# A nanobody interface on a HicA family toxin

The surface covered by the nanobody spanned a helix, neighbouring strands and adjoining loops of its target, a HicA family addiction module toxin from Bacteria candidate phyla. It combined hydrophobic side chains, charged residues and exposed backbone.

Target sequence: MPRITPIHWRKLLKVLEMEGAIVVGQTGDHIELKKPGAIRRLVVPRYKNIPVFIIENNLKTAGISRQRYFELLRKV

Starting nanobody: QVQLVESGGALVQPGGSLRLSCAASGFTSSIYTVRWYRQAPGKEREWVAGMGRFKGYTSYEDSVKGRFTISRDDARNTVYLQMNSLKPEDTAVYYCNVWDGEDYWGQGTQVTVSS

Here is the predicted structure of the unmutated complex.
């Protein structure tokens, strides 16, 4: 599998939304999403280049595997 | 420019039902996140329900889950909130919202649940 690299916030948002997360609000530059089954809300900062650790934390909380993430990225 | 107009707010008895409508106009894209919020007197506006822009996913605030249903009719550019088993705690001004990276708000419609 390829390496996870920084991406634009709109691309990460779309990945999460395609997996059932719904934007529920925004505090400053941070977008909050709710996904049924997740133990906490997801947070996406409005960064042009989201750091890898933020991507990985969102994938873990959302229950999205690395393989699934790369499948979804091809659609964003 | 997106414009949203809510309607359907009323005085209803506890246990009753009500359907709110949100007429939308000025869309430049067919794909949005649509949401309902509410604001009780003296409280912050709170998220109630949302419908994602993909695959028709929906989600609800815990206190309304199982009682409220968000839906949309794209042919009529209208968003709905069906509210069943209403409680006095549901009394609030209800707002329709569209989000595409920026918020677009309606004017709100008053729902009062009282015996």
């Amino acid at each position: 599998m390829p390496r996870i690299t920084p991406i634009h916030w709109r691309k990460l948002l779309k990945v999460l939304e395609m997996e059932g997360a719904i934007v529920v609000g925004q505090t400053g530059d941070h977008i909050e999403l709710k996904k049924p089954g997740a133990i906490r809300r997801l947070v996406v900062p409005r960064y042009k280049n989201i750091p890898v650790f933020i991507i990985e934390n969102n994938l873990k909380t959302a229950g999205i595997s690395r393989q699934r993430y790369f499948e979804l990225l091809r659609k964003v | 420019q997106v414009q949203l107009v809510e309607s359907g707010g009323a005085l209803v008895q506890p246990g009753g039902s009500l359907r709110l409508s949100c007429a939308a106009s000025g869309f430049t894209s067919s794909i949005y996140t649509v949401r309902w919020y509410r604001q009780a007197p003296g409280k912050e506006r709170e998220w109630v329900a949302g419908m994602g822009r993909f695959k028709g996913y929906t989600s609800y605030e815990d206190s309304v889950k199982g009682r409220f249903t968000i839906s949309r009719d794209d042919a009529r550019n209208t968003v709905y909130l069906q509210m069943n088993s209403l409680k006095p705690e549901d009394t609030a001004v209800y707002y329709c919202n569209v989000w595409d990276g920026e918020d677009y708000w309606g004017q709100g419609t008053q729902v009062t649940v009282s015996s």

All structures and binding effects described here were computed, not measured. Residues are numbered sequentially along each chain, without an antibody numbering scheme.

In the starting model, the binder's Arg35 and Tyr37 hydrogen-bonded to the strand backbone of target Val23 and Val24, respectively, while CDR2 and CDR3 reached the helix. Each design was compared with the reference, the best sequence up to that point. All swaps were in the binder.

## 1. Phe54 to Trp

Swapping Phe54 to Trp in CDR2 weakened predicted binding. Both rings lay against Lys14, Glu17 and Met18 of the target helix, so the extra bulk found no new partner. Phe54 stayed.

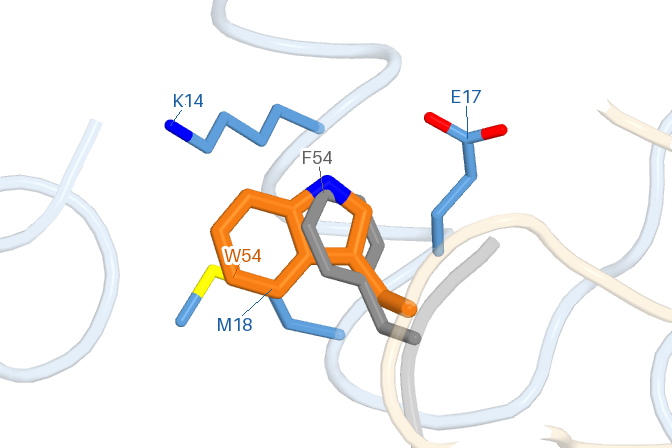
Phe54 to Trp, with the old side chain gray, the new one orange, and target Lys14, Glu17 and Met18 blue. Here and below, any dashes link polar atoms that lie close in one sampled model; some don't hold up in repeat predictions, and the text doesn't count them.

## 2. Gly101 to Asp

With Gly101 to Asp in CDR3, the modelled interface deteriorated. Aspartate kept the backbone hydrogen bond to target Arg46, adding packing against Trp9 and a salt bridge with Arg10. These apparent gains did not explain the result, and the swap was dropped.

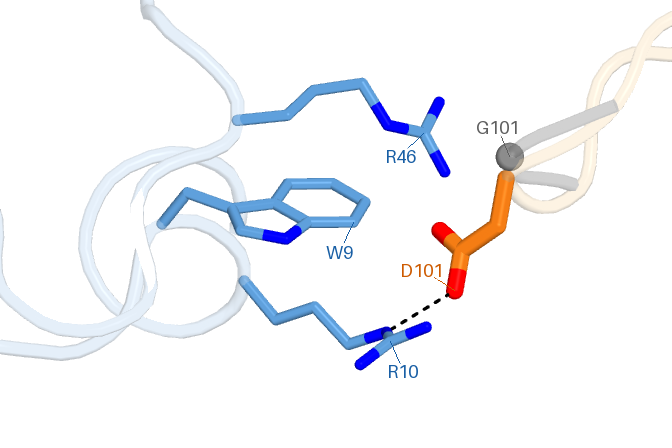
Gly101 to Asp beside target Trp9, Arg10 and Arg46.

## 3. Gly52 to Asn and Ser59 to Gly

The CDR2 swaps Gly52 to Asn and Ser59 to Gly together strengthened predicted binding and entered the reference. Gly52 had only grazed target Ile22; asparagine packed against it and hydrogen-bonded to the backbone of Glu17 and Ala21, a role suited to its short amide.

Position 59 gave up marginal contact with target Lys34 and Pro36. Binder Tyr57 also left target Glu19, and binder Tyr60 lost its backbone bond to target Lys34. This design alone could not apportion the credit.

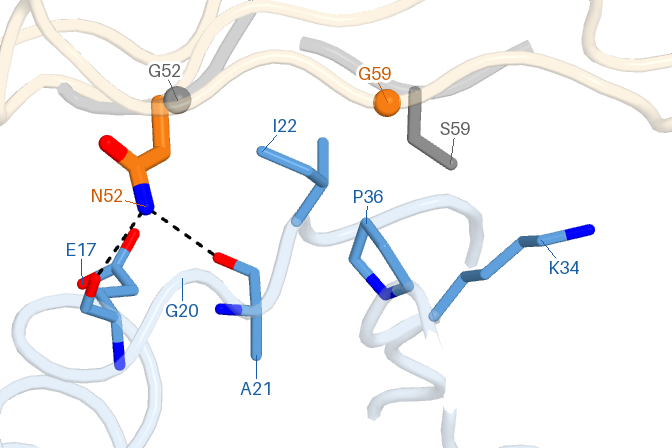
Gly52 to Asn and Ser59 to Gly, with target Glu17, Ala21, Ile22, Lys34 and Pro36.

## 4. Ile31 to Arg

Changing the binder's Ile31 to Arg in CDR1 was expected to help, and the swap was carried forward. Neither side chain made lasting contact with the target, leaving the gain unexplained.

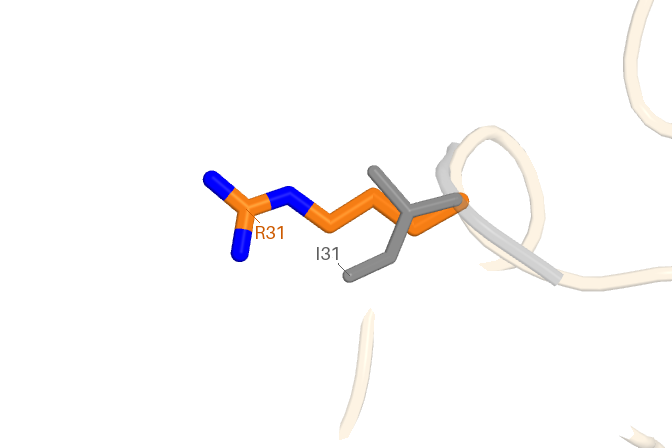
Ile31 to Arg, with no target residue near enough to draw.

## 5. Trp99 to Met

Predicted binding was much weaker after Trp99 to Met in CDR3. The indole had rested on target Leu13, Val23 and Ile31, whereas methionine found no stable contact, and binder Arg35 lost its bond to the Val23 backbone. A thin, flexible side chain probably could not cover this hydrophobic patch. Trp99 was retained.

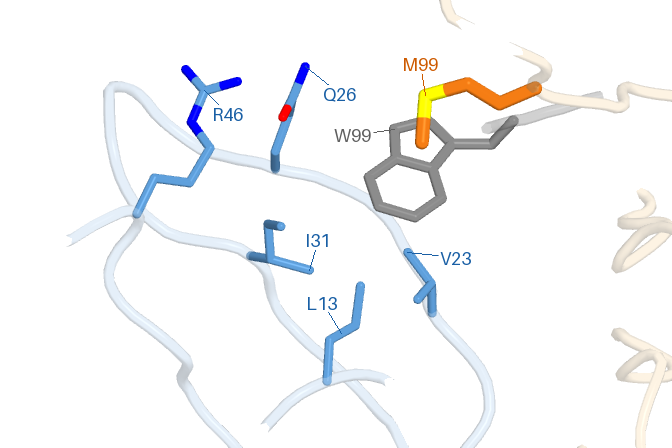
Trp99 to Met near target Leu13, Val23 and Ile31.

## 6. Gly59 to Ser

Reverting Gly59 to Ser was expected to hurt, so glycine remained. Serine packed against target Ile22, binder Arg35 packed against target Val23, and the backbones of binder Tyr60 and Asp100 bonded to target Lys34 and Arg10, respectively. The added contacts did not account for the decline, but the reversion indicated that Gly59 contributed in its own right.

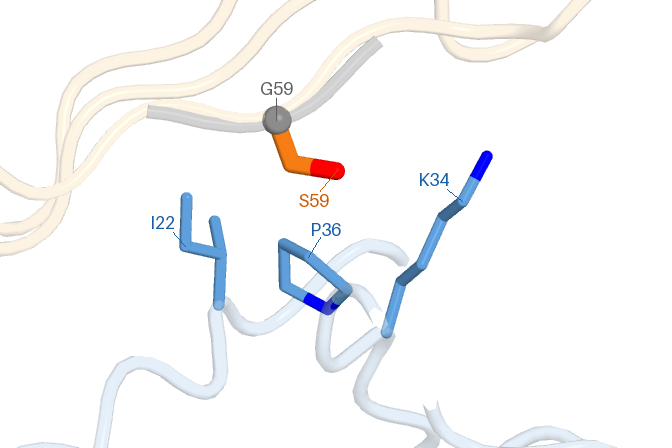
Gly59 to Ser beside target Ile22, Lys34 and Pro36.

## 7. Phe54 to Ser

With Phe54 to Ser, the modelled interface improved, giving a new reference. Serine still met target Glu17 and Met18 but no longer reached Lys14. Binder Arg53 gained packing against target Glu17, although it also approached the like-charged target Arg10. The smaller residue may have let the loop settle better against the helix.

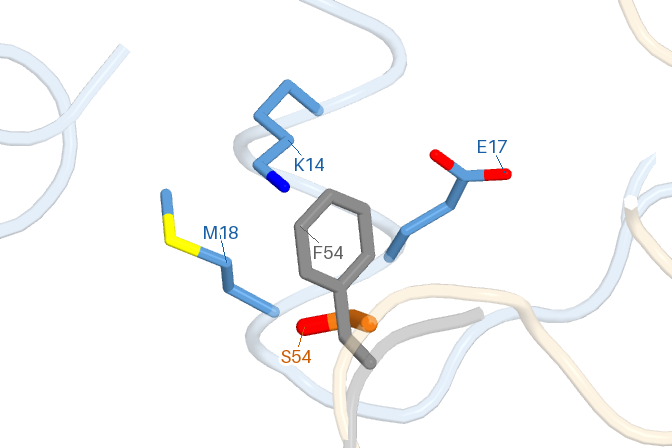
Phe54 to Ser alongside target Lys14, Glu17 and Met18.

## 8. Asn52 to Leu

Asn52 to Leu made predicted binding much weaker and was discarded. The binder could no longer be placed reliably. Leucine resembles asparagine in size, but its side chain cannot hydrogen-bond to the backbone of target Glu17 and Ala21, suggesting that polarity mattered here.

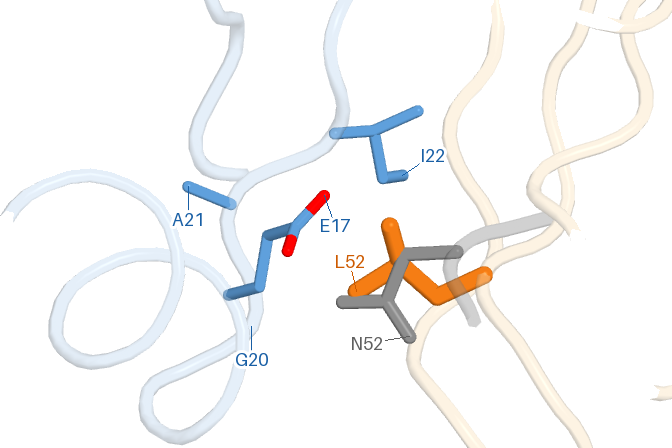
Asn52 to Leu, overlaid on the earlier design's pose, near target Glu17, Ala21 and Ile22.

## 9. Arg35 to Phe and Asn52 to Ala

Combining Arg35 to Phe in CDR1 with Asn52 to Ala was expected to hurt greatly, and neither was kept. No dependable binding geometry emerged. Both swaps removed groups that had bonded to target backbone, at Val23 for Arg35 and at Glu17 and Ala21 for Asn52, but their effects could not be separated.

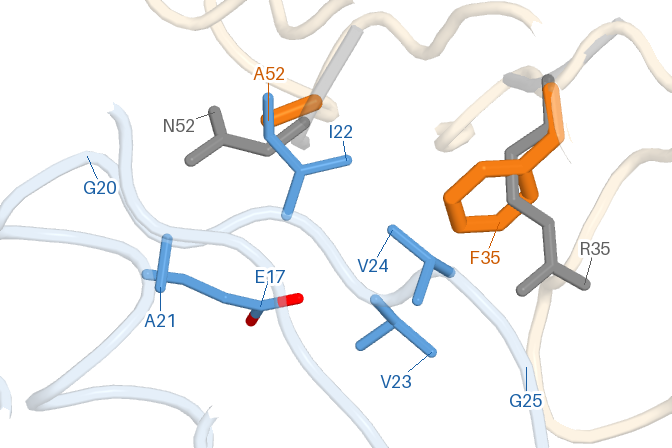
Arg35 to Phe and Asn52 to Ala, overlaid on the earlier design's pose, near target Glu17, Ala21 and Val23.

## 10. Asn52 to Gly

Returning Asn52 to Gly left predicted binding far weaker and the binder's placement uncertain. Glycine had no side chain to bond to the target backbone or pack against Ile22. Although the starting nanobody had accommodated it, the reference apparently depended on Asn52, which stayed.

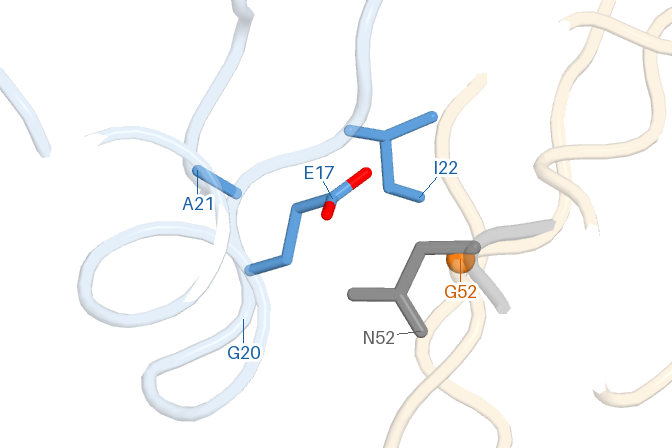
Asn52 to Gly with target Glu17, Gly20, Ala21 and Ile22.

## 11. Arg53 to Trp and Ser54 to Gly

After Arg53 to Trp and Ser54 to Gly in CDR2, the modelled interface deteriorated sharply. Tryptophan packed against target Lys14 and Glu17 but replaced the Glu17 salt bridge with a hydrogen bond, while glycine lost hold of Glu17 and Met18. Gains elsewhere, including a salt bridge from binder Glu61 to target Arg41, did not compensate. Either swap could have been responsible, and both were dropped.

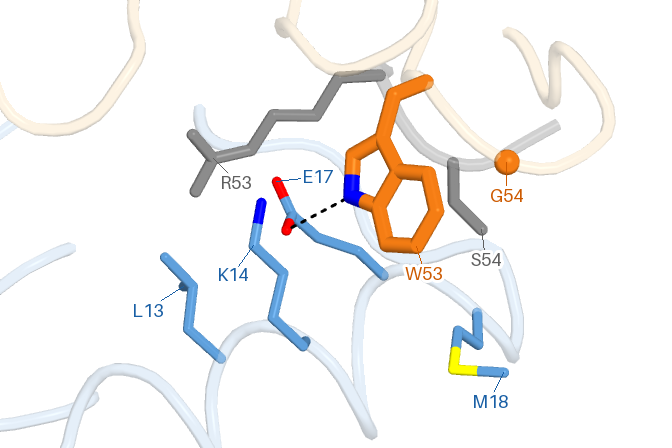
Arg53 to Trp and Ser54 to Gly beside target Leu13, Lys14, Glu17 and Met18.

## 12. Asn52 to Gly and Ser54 to Tyr

Pairing Asn52 to Gly with Ser54 to Tyr greatly weakened predicted binding, so the reference stood. Glycine lost the bonds to target backbone and only brushed Ile22. Tyrosine reached target Lys14 as well as Glu17 and Met18, but binder Arg53 stopped packing against Glu17. The ring evidently could not make up for the missing amide.

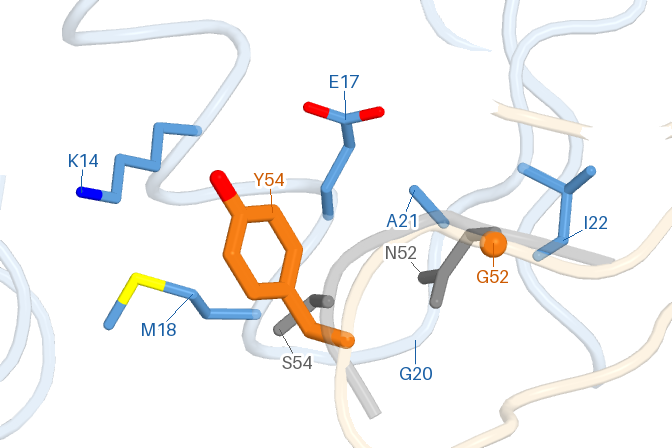
Asn52 to Gly and Ser54 to Tyr near target Lys14, Glu17, Met18, Ala21 and Ile22.

## 13. Arg53 to Gln

Arg53 to Gln was expected to hurt and was not adopted. Neutral glutamine removed the like-charge pairing with target Arg10, but lost the salt bridge and nearly all contact with Glu17. The attraction to Glu17 seemed to outweigh the nearby repulsion.

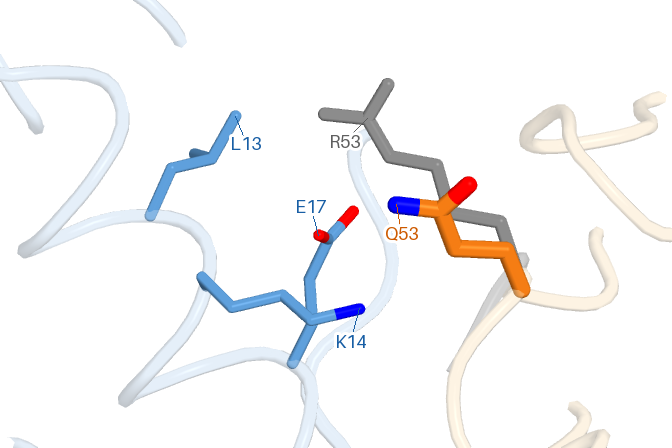
Arg53 to Gln with target Leu13, Lys14 and Glu17.

## 14. Trp99 to Leu and Asp100 to Trp

With Trp99 to Leu and Asp100 to Trp in CDR3, predicted binding was far weaker, and both were rejected. The model found no trustworthy arrangement of the complex. Asp100 had only skimmed target Arg10, so losing Trp99 from the hydrophobic patch was a plausible cause, consistent with design 5 but not isolated here.

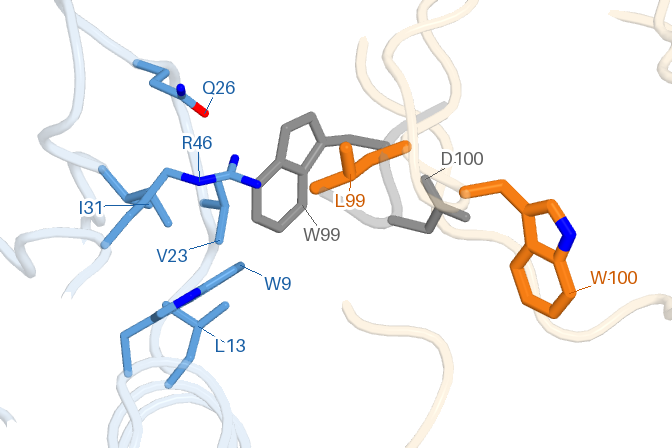
Trp99 to Leu and Asp100 to Trp, overlaid on the earlier design's pose, near target Trp9, Leu13, Val23 and Ile31.

## 15. Tyr57 to Arg

Tyr57 to Arg in CDR2 caused the modelled interface to deteriorate severely. Arginine preserved the packing against target Gly20 and added a bond to the Met18 backbone, but binder Arg53 lost its packing against target Glu17. A flat ring may have suited the glycine-containing loop better, and Tyr57 was kept.

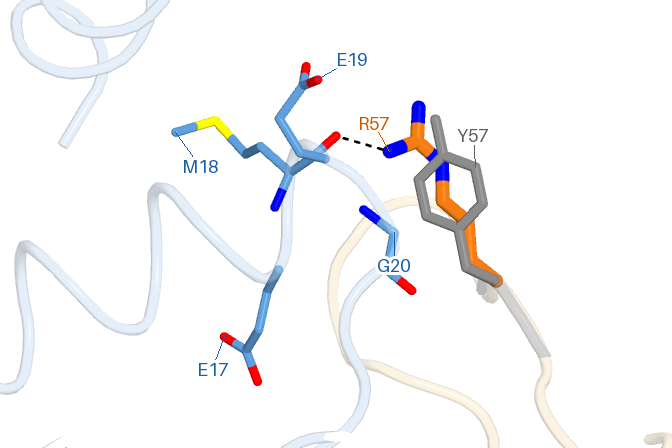
Tyr57 to Arg beside target Glu17, Met18, Glu19 and Gly20.

## 16. Ser54 to Tyr

On its own, Ser54 to Tyr weakened predicted binding, and serine stayed. Both residues met target Glu17 and Met18, but with tyrosine, binder Arg53 no longer packed against Glu17. New polar contacts from binder Thr33 and Glu61 did not offset the change. As with phenylalanine and tryptophan, bulk here appeared unhelpful.

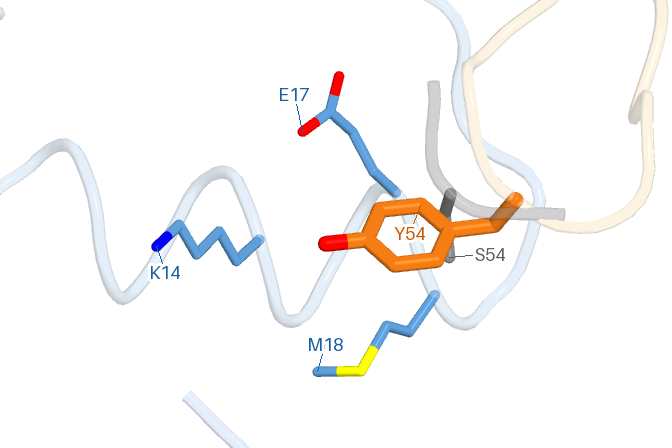
Ser54 to Tyr alongside target Lys14, Glu17 and Met18.

## 17. Gly59 to Leu and Gly101 to Asp

Together, Gly59 to Leu and Gly101 to Asp were expected to hurt greatly and were set aside. Leucine spread across target Ile22, Lys34, Lys35 and Pro36, while aspartate gained a salt bridge to target Arg10 but lost the backbone bond to Arg46. Binder Trp99 and Ser54 lost contact with target Ile31 and Glu17, respectively, suggesting that the larger side chains had shifted the binder.

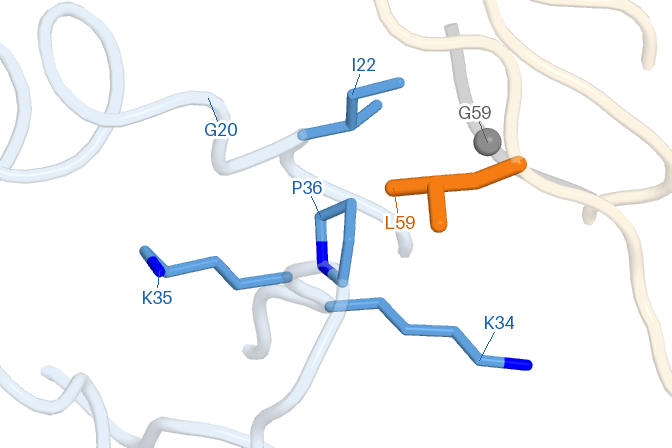
Gly59 to Leu near target Ile22, Lys34, Lys35 and Pro36.

## 18. Thr33 to Phe

Following Thr33 to Phe in CDR1, predicted binding was much weaker, and the reference was unchanged. Threonine had lightly touched target Glu17, Ile22 and Val23; with phenylalanine, the binder could not be positioned with confidence. The space was probably too tight for a ring.

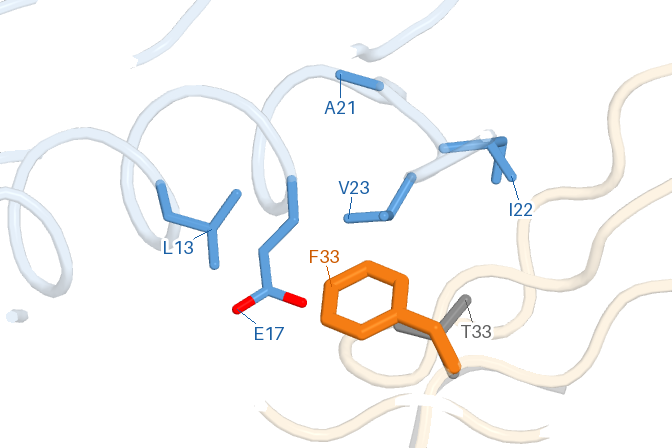
Thr33 to Phe, overlaid on the earlier design's pose, near target Glu17, Ile22 and Val23.

## The resulting nanobody and the target's preferences

Design 7 was the best overall: QVQLVESGGALVQPGGSLRLSCAASGFTSSRYTVRWYRQAPGKEREWVAGMNRSKGYTGYEDSVKGRFTISRDDARNTVYLQMNSLKPEDTAVYYCNVWDGEDYWGQGTQVTVSS

It carried Ile31 to Arg, Gly52 to Asn, Phe54 to Ser and Ser59 to Gly. Its interface was modelled with confidence, and its predicted binding was much stronger than that of the starting nanobody.

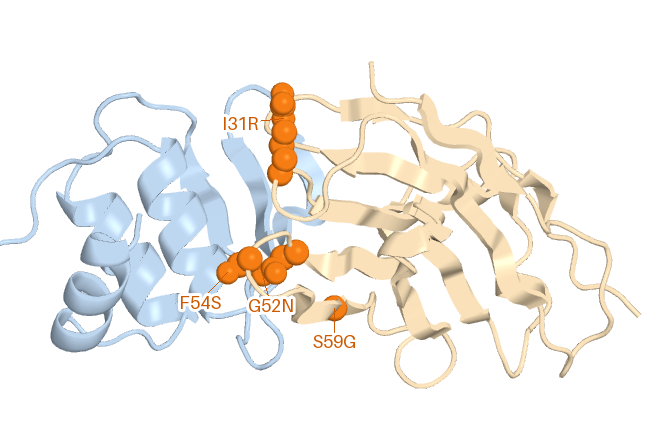
The final complex, with the target pale blue, the binder pale orange and side chains differing from the start as orange spheres.

The predictions favored a binder with a broad aromatic, Trp99, over target Leu13, Val23 and Ile31; a short amide, Asn52, bonded to the backbone of target Glu17 and Ala21; a positive charge, Arg53, paired with target Glu17; and a ring, Tyr57, against target Gly20. Binder Arg35 and Tyr37 held the strand backbone, Trp47 covered target Val24 and Lys34, and binder Asp62 paired with that lysine, although none of these was tested alone.

Around these anchors, the models preferred small binder residues: Thr33, Ser54, Gly59 and Gly101. Arg31 was also favored, without an evident contact. The changes to avoid were removing the anchoring groups and enlarging their small neighbours, even when the added bulk or charge created new contacts.